# Minibinder against NusG: variant notes

The target is the putative transcription antitermination protein NusG from Sphingomonadaceae, possibly a single domain of it.

Target sequence: MAASRGQNALQWYVAETLPRQEHVAIQNLKRQQFKSFCPRFRKVKRHGRRVETVLAPLFPGYVFVSFDRDRHPWRSIYGTRGVKRLAGIDSARPWPVPEAAMQQILSRCEDGVVTKMADSFEPGQQVRLINGPFAQKIASVESLDDKGRVLILLEIMGHKRVLKVNEGSIMSCSAK

Starting design, a 68-residue minibinder: SLTEAQRAYIIAMMRLMAKLPPGKAELISIREVPNADIPGGRVFLVRYMVRGKQYALEIPKSEVDRIR

The predicted pose of the binder on its target:
């Protein structure tokens, strides 16, 4: 195993910000040497007859901050300008973001801006499996998971089963 | 069985993910199931609804067990 134990000790946490102060929080967290991240997306704004594309926070009122709970002075985050609190049980026990969920968020972004949609499939949508032991079977989309995979509901011999598949293993049914 | 603190953690993470897409999350179920990616591993499968669409979040049981 080549992974460093120090690298495995870093986790992502969520800092709640004051309203519309995500940029303030990020600036001040970075000045304190905390790796921090505020994902944004391109939003079309209409003001009268003008149409503009602006960058808006994907998670309004939240920024992500990475630290080692045992080695970094993370308690200073509570006094950081723009930061309201860390999400957690209390101020001593912040909750780490599950690694898979954080990777899902990061994988959708390039340079902090969302470039990939969360889902190409909608719940209730019928899909056809392309490969695997259930190839050619029709299933319905149940949900999308935190890793960008699709949970499908497949009925086999009268029994419903939930399967998790990659998007490349399914295709939309073209019939309408 | 989930403790009160563990359940609160799961719900908080569900609500975080419900910001993508934006909306209020309504919990459907929390079930402990085998991890599809790691043989022998277990996850809590959290199903929830946002604006009429269903979503899922998987949290490794080992991560939930650490919540006291």
């Amino acid at each position: 195993m080549a992974a460093s134990r120090g690298q495995n000790a870093l986790q992502w946490y969520v800092a709640e910000t004051l309203p519309r102060q995500e940029h303030v929080a990020i600036q001040n967290l970075k000045r304190q040497q905390f790796k921090s991240f505020c994902p944004r997306f391109r939003k079309v704004k209409r003001h009268g007859r003008r149409v503009e594309t602006v960058l808006a926070p994907l998670f309004p009122g939240y920024v992500f901050v990475s630290f080692d709970r045992d080695r970094h002075p993370w308690r200073s985050i509570y006094g950081t300008r723009g930061v309201k609190r860390l999400a957690g049980i209390d101020s001593a026990r912040p909750w780490p973001v599950p690694e898979a969920a954080m990777q899902q968020i990061l994988s959708r972004c390039e340079d902090g801006v969302v470039t990939k949609m969360a889902d190409s499939f909608e719940p209730g949508q019928q899909v056809r499996l392309i490969n695997g032991p259930f190839a050619q079977k029709i299933a319905s989309v149940e949900s999308l998971d935190d890793k960008g995979r699709v949970l499908i509901l497949l009925e086999i011999m009268g029994h419903k089963r939930v399967l998790k598949v990659n998007e490349g293993s399914i295709m939309s049914c073209s019939a309408k | 069985s989930l403790t009160e603190a563990q359940r609160a953690y799961i719900i908080a993470m569900m609500r975080l993910m419900a910001k993508l897409p934006p909306g209020k999350a309504e919990l459907i179920s929390i079930r402990e199931v085998p991890n599809a990616d790691i043989p022998g591993g277990r996850v809590f499968l959290v199903r929830y609804m946002v604006r009429g669409k269903q979503y899922a979040l998987e949290i490794p049981k080992s991560e939930v067990d650490r919540i006291r």

The structures here are computed, and so are the outcomes: each is a predicted shift in binding that nobody has measured.

## The C-terminal tail and the central strands

The first variant carried Ile67→Lys, in the loop that ends the binder. Predicted affinity fell sharply, and the model no longer settled on a trustworthy position for the binder. Ile67 had made only light contact with the target's Ile89 and Trp95. Putting a charge beside these nonpolar residues probably did not help, but such slight contacts do not explain so large a fall. The starting design remained the running best.

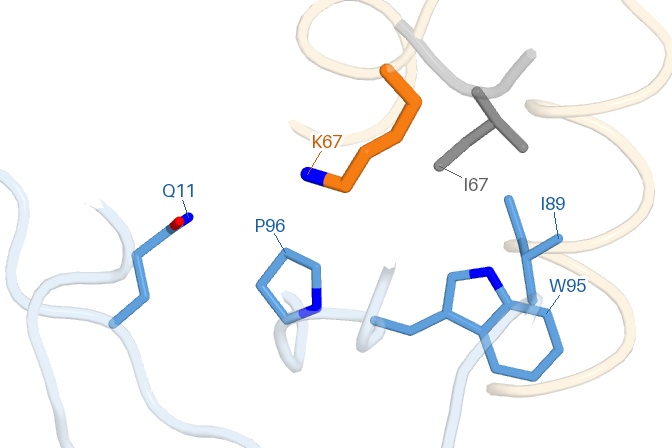
Close-up of Ile67→Lys, with the old side chain in gray, the new one in orange and target residues Gln11, Ile89, Trp95 and Pro96 in blue. In every panel, a dashed line is a polar contact in that particular model; the discussion ignores those that don't recur across predictions.

Next came Ala56→Asn, in strand 3. Predicted affinity held about level. Ala56 had paired backbone to backbone with the target's Leu144. Asn56 kept no steady contact, the whole pose moved, and binder Leu20 lost its contact with target Phe59. The contacts alone would suggest a loss, so they do not explain the level result. The substitution was not kept.

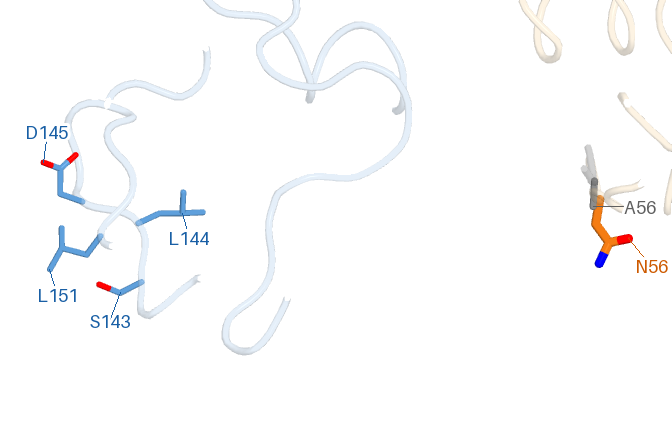
Close-up of Ala56→Asn with target residues Ser143, Leu144, Asp145 and Leu151.

In strand 2, Arg47→Lys was tried on the same starting design. It left predicted affinity roughly where it was. Arg47 had only grazed the target's Val162, whereas the side chain of Lys47 hydrogen-bonded to the backbone of target Ile130. Binder Lys53 also gained a salt bridge with target Glu167. Both residues at position 47 are positively charged, which may be why so little changed overall. Arg47 stayed.

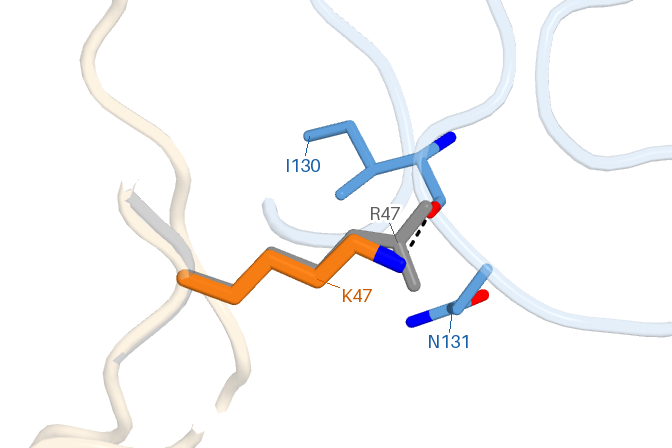
Close-up of Arg47→Lys with target residues Ile130 and Asn131, the old binder laid onto the new pose.

The fourth variant had Leu57→Lys, in strand 3. Here predicted affinity dropped a long way, and the binder's placement became unreliable. Leu57 had rested against the target's Asp146. A lysine might have been expected to suit that acidic neighbor, so charge does not account for the result; losing a nonpolar side chain may be part of it. The running best was unchanged.

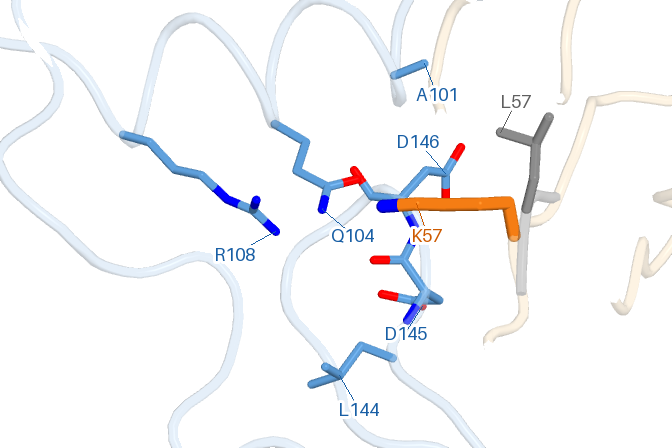
Close-up of Leu57→Lys with target residues Ala101, Gln104, Arg108, Leu144, Asp145 and Asp146, the variant laid onto the earlier design's pose.

Two residues along the same strand, Ile59→Val was tested. Predicted affinity rose, and this variant became the running best. Val59 kept the contact with target Pro98 that Ile59 had made. Elsewhere, Met13 reached target Val97, and Glu63 gained a hydrogen bond to Gln11 and a salt bridge with Arg69, while Leu20 lost Phe59. The smaller nonpolar side chain may have let the binder sit slightly differently against Pro98.

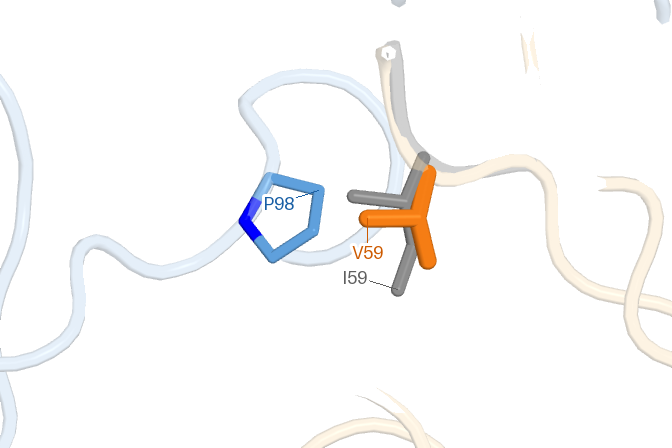
Close-up of Ile59→Val with target residue Pro98, the old binder laid onto the new pose.

## Helix 1, its following loop and helix 2

Met13→Phe, in helix 1, was made on the Val59 design. Predicted affinity fell steeply, with no dependable pose. Met13 had nestled against the target's Val97 and Pro98. Phenylalanine is also nonpolar, so polarity is not the issue; its bulkier, more rigid ring may simply have fitted poorly. Met13 was retained.

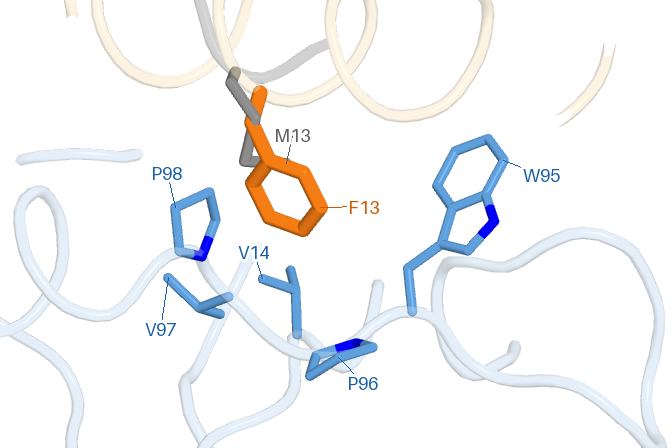
Close-up of Met13→Phe with target residues Val14, Trp95, Pro96, Val97 and Pro98.

One variant combined Pro34→Trp in strand 1, Asn35→Gln in the next loop and Glu63→Trp in helix 2. Its predicted affinity was far below that of the running best, and its pose could not be trusted. Pro34 and Asn35 had no steady target contacts, but Glu63 had its hydrogen bond to Gln11 and salt bridge with Arg69. Tryptophan has no charge with which to replace that salt bridge, a likely contributor, though the three substitutions cannot be separated. None was kept.

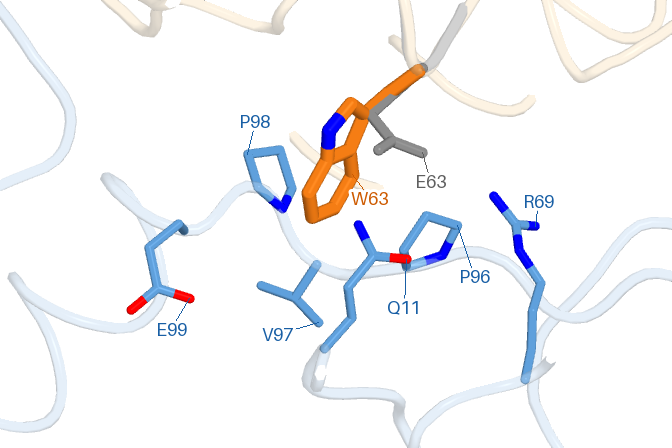
Close-up of Glu63→Trp with target residues Gln11, Arg69, Pro96, Val97, Pro98 and Glu99, the variant laid onto the earlier design's pose.

In the loop after helix 1, Pro22→Lys was tried alone. It brought a plain rise in predicted affinity and was carried forward. Pro22 had scarcely met the target's Met117, while Lys22 lay against Phe41. Met13 also regained contact with Trp95, although Ala8 lost it. The longer lysine side chain probably helped by reaching a target surface that proline could not.

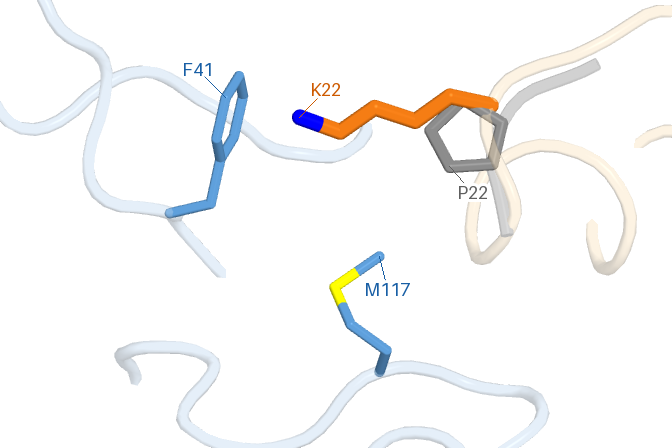
Close-up of Pro22→Lys with target residues Phe41 and Met117.

Leu20→Phe in helix 1, Glu63→Ser in helix 2 and Arg68→Lys in the tail were then introduced together. Predicted affinity fell heavily, and the modelled pose was again unreliable. Leu20 had touched target Ile105. Glu63 had engaged Gln11, Arg69 and Pro96, while Arg68 had no steady contact. Uncharged serine could not keep the salt bridge with Arg69, which may have contributed, but no single substitution can be blamed. The Lys22 design stood.

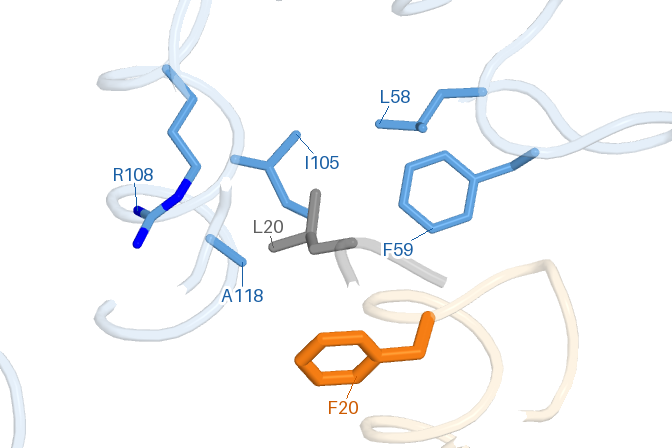
Close-up of Leu20→Phe with target residues Leu58, Phe59, Ile105, Arg108 and Ala118, the variant laid onto the earlier design's pose.

Another triple variant joined Met17→Phe in helix 1, Lys22→Gly in the following loop and Ala56→Ile in strand 3. Predicted affinity was much lower, and the running best did not change. Phe17 still met the target's Ala101 and Ile105 and added Val97, but lost Gln104. Gly22, with no side chain to offer, gave up Phe41, and Ile56 lost the contact Ala56 had with Met171. The pose shifted, costing Leu16 its contact with Val97 and Glu63 its bond to Gln11. These losses fit the fall without assigning it to one position.

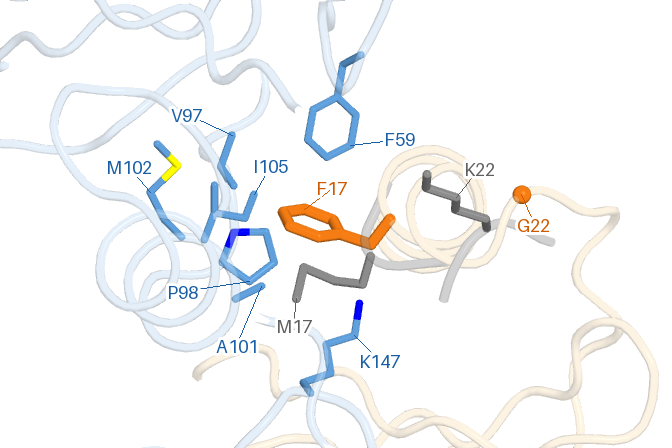
Close-up of Met17→Phe and Lys22→Gly with target residues Phe59, Val97, Pro98, Ala101, Met102, Ile105 and Lys147.

## The loop between strands 1 and 2, and its surroundings

Asn35→Ser and Asp37→Met, both in this loop, were combined with Arg47→Tyr in strand 2. Predicted affinity rose, and all three were carried forward. Met37 settled against target Gln126, Cys173, Ser174 and Ala175, where Asp37 had made only a faint contact with Ser174. Tyr47 found Ile130, and Ser35 lightly touched Arg128 and Ser174. Nearby, the backbone of Pro34 hydrogen-bonded to Arg128, Ala36 met Cys173 and Ile38 met Lys176. The larger nonpolar surface of Met37 is a plausible source of the gain, but the substitutions were never tested apart.

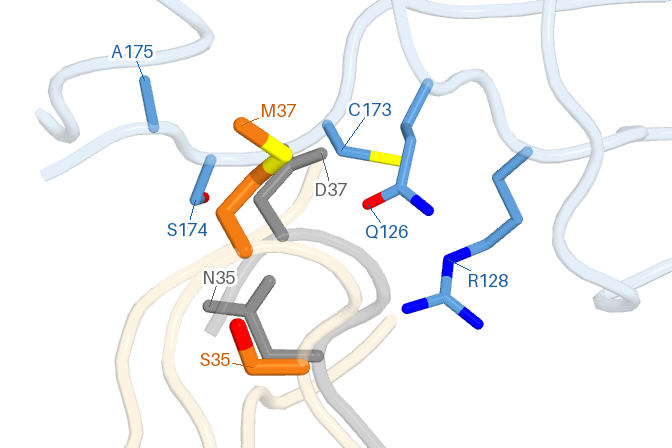
Close-up of Asp37→Met and Asn35→Ser with target residues Gln126, Arg128, Cys173, Ser174 and Ala175.

The next variant paired two helix 1 substitutions, Ala8→Val and Tyr9→Phe, with Glu58→Tyr in strand 3. Predicted affinity collapsed, and so did confidence in the pose. Tyr9 had touched target Trp95 and Pro96, with a side-chain hydrogen bond to the backbone of Pro96. Glu58 had formed a salt bridge with Arg128, contacted Met171 and Cys173, and bonded to the backbone of Ser174. Phe9 lacks the hydroxyl and Tyr58 the negative charge, so either loss could have contributed. The running best kept all three original residues.

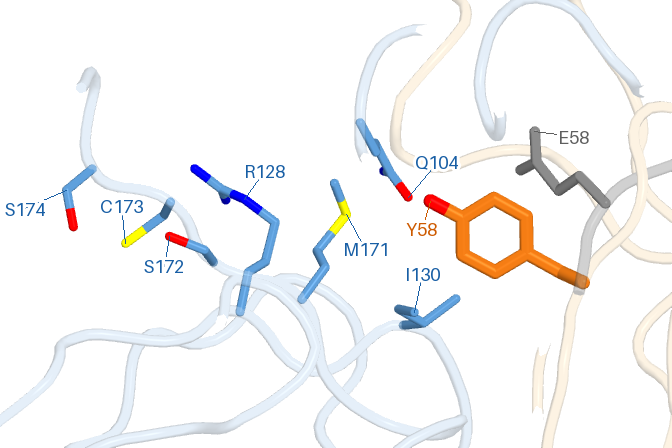
Close-up of Glu58→Tyr with target residues Gln104, Arg128, Ile130, Met171, Ser172, Cys173 and Ser174.

## Strand 3 and helix 2

Ala56→Gly was tested on its own. Predicted affinity barely moved, and the substitution was not adopted at this point. Gly56 made thinner contact with target Ile130 and Met171. In exchange, Leu45 reached Met171, and the Tyr47 side chain hydrogen-bonded to the backbone of Leu129 and Gln136, while Glu58 lost Met171. These gains and losses may roughly have cancelled.

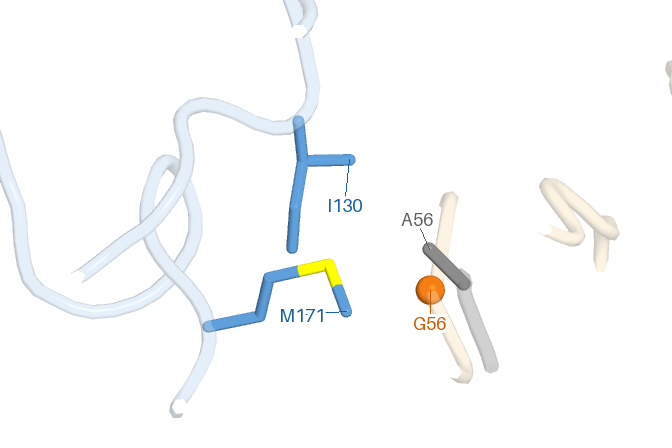
Close-up of Ala56→Gly with target residues Ile130 and Met171.

Ala56→Gly then returned alongside Arg31→Asn in strand 1 and Pro60→Ser in strand 3. Predicted affinity rose, and this variant became the running best. Asn31 only skimmed target Gln136, to which Arg31 had hydrogen-bonded. The backbone of Gly56 now bonded to Gln104, and Ser60 exchanged Pro98 for Lys176. Tyr9 moved from Pro96 to Pro98, Leu45 reached Met171, and Tyr47 bonded to the backbone of Leu129; Met37 lost Cys173 and Glu63 lost Gln11. Since Ala56→Gly alone had changed little, the gain probably depended on the other substitutions or on the combination.

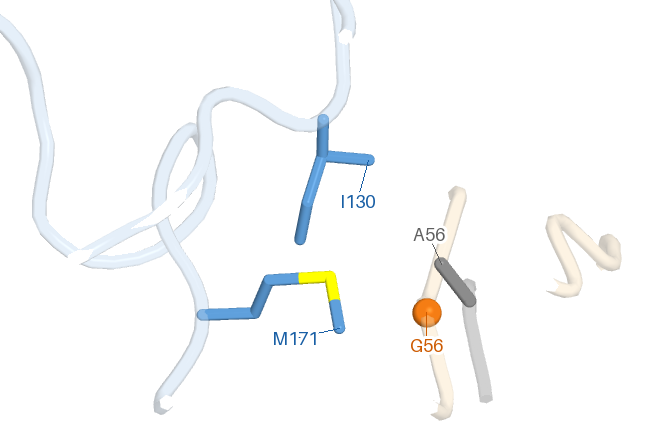
Close-up of Ala56→Gly, here made together with Arg31→Asn and Pro60→Ser, with target residues Ile130 and Met171.

A further variant had Tyr55→Trp and Glu58→Lys in strand 3, plus Glu63→Ile in helix 2. Predicted affinity fell by a large margin, and none was kept. Trp55 moved onto target Asp119, but Lys58 lost the salt bridge with Arg128 and the contacts around Met171 and Cys173. Ile63 lost its predecessor's salt bridge with Lys176. The pose shifted, and Pro34 and Ala36 lost contacts too. Placing positive Lys58 where Glu58 had faced positive Arg128 was probably unfavorable, though the three effects remain entangled.

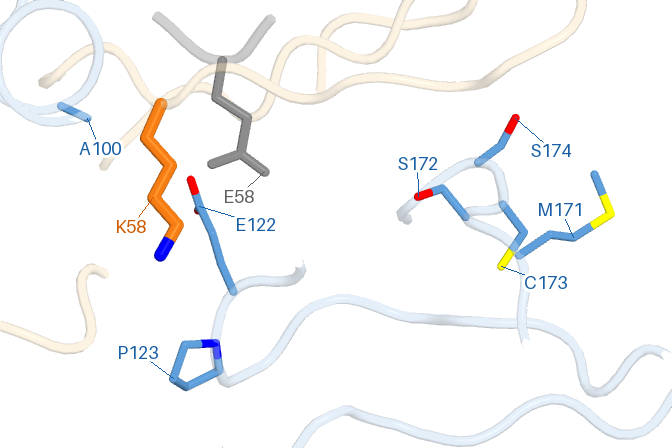
Close-up of Glu58→Lys with target residues Ala100, Glu122, Pro123, Met171, Ser172, Cys173 and Ser174.

Glu63→Tyr, in helix 2, was tried by itself. Predicted affinity fell, though less drastically, and Glu63 stayed. Tyr63 lay against target Pro96, Val97 and Pro98, but gave up the salt bridge with Lys176 and the side-chain hydrogen bond to the backbone of Glu99. Gly56 and Ser60 also lost their contacts with Gln104 and Lys176, while Met37 gained Cys173. The added nonpolar contact apparently did not repay the lost charge pairing.

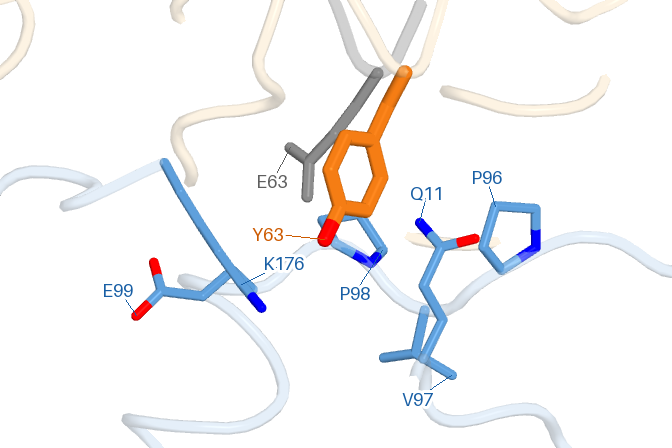
Close-up of Glu63→Tyr with target residues Gln11, Pro96, Val97, Pro98, Glu99 and Lys176.

The overall best was therefore the variant that brought in Asn31, Gly56 and Ser60, on top of Val59, Lys22, Ser35, Met37 and Tyr47. Its predicted affinity was far above that of the starting design.

Final design: SLTEAQRAYIIAMMRLMAKLPKGKAELISINEVPSAMIPGGRVFLVYYMVRGKQYGLEVSKSEVDRIR

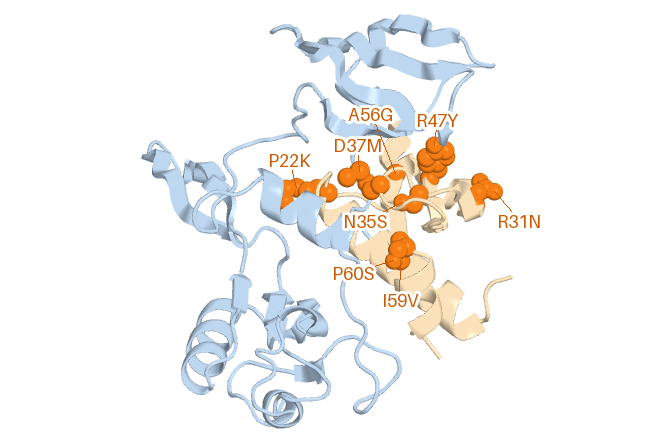
The whole final complex, with the target in pale blue, the binder in pale orange and the side chains that differ from the start as orange spheres.

## What this target wants from a binder

The predictions favor a mostly nonpolar helix 1. Tyr9, Ala12 and Met13 meet the target's Trp95, and Leu16, Met17 and Leu20 continue over Phe59, Ala101 and neighboring residues. Met13 should stay, since phenylalanine there was strongly disfavored on its own; phenylalanine at 9, 17 or 20 appeared only in failing combinations, so caution is warranted rather than a firm rule.

In strand 3, position 57 favors leucine over lysine, and position 59 favors valine over isoleucine against Pro98. Position 56 is tolerant: asparagine and glycine each changed little alone. Glu58 and Glu63 suit the positive Arg128 and Lys176. Tyrosine at 63 was worse by itself, while the evidence at 58 comes only from combinations.

Met37 and Tyr47 look useful opposite Ala175 and Ile130, but they arrived together with Ser35. Lys22 helped when added alone, although its contact with Phe41 is not among those in the final model. At the tail, Ile67 is best left alone: lysine was strongly disfavored there, for reasons the contacts do not show.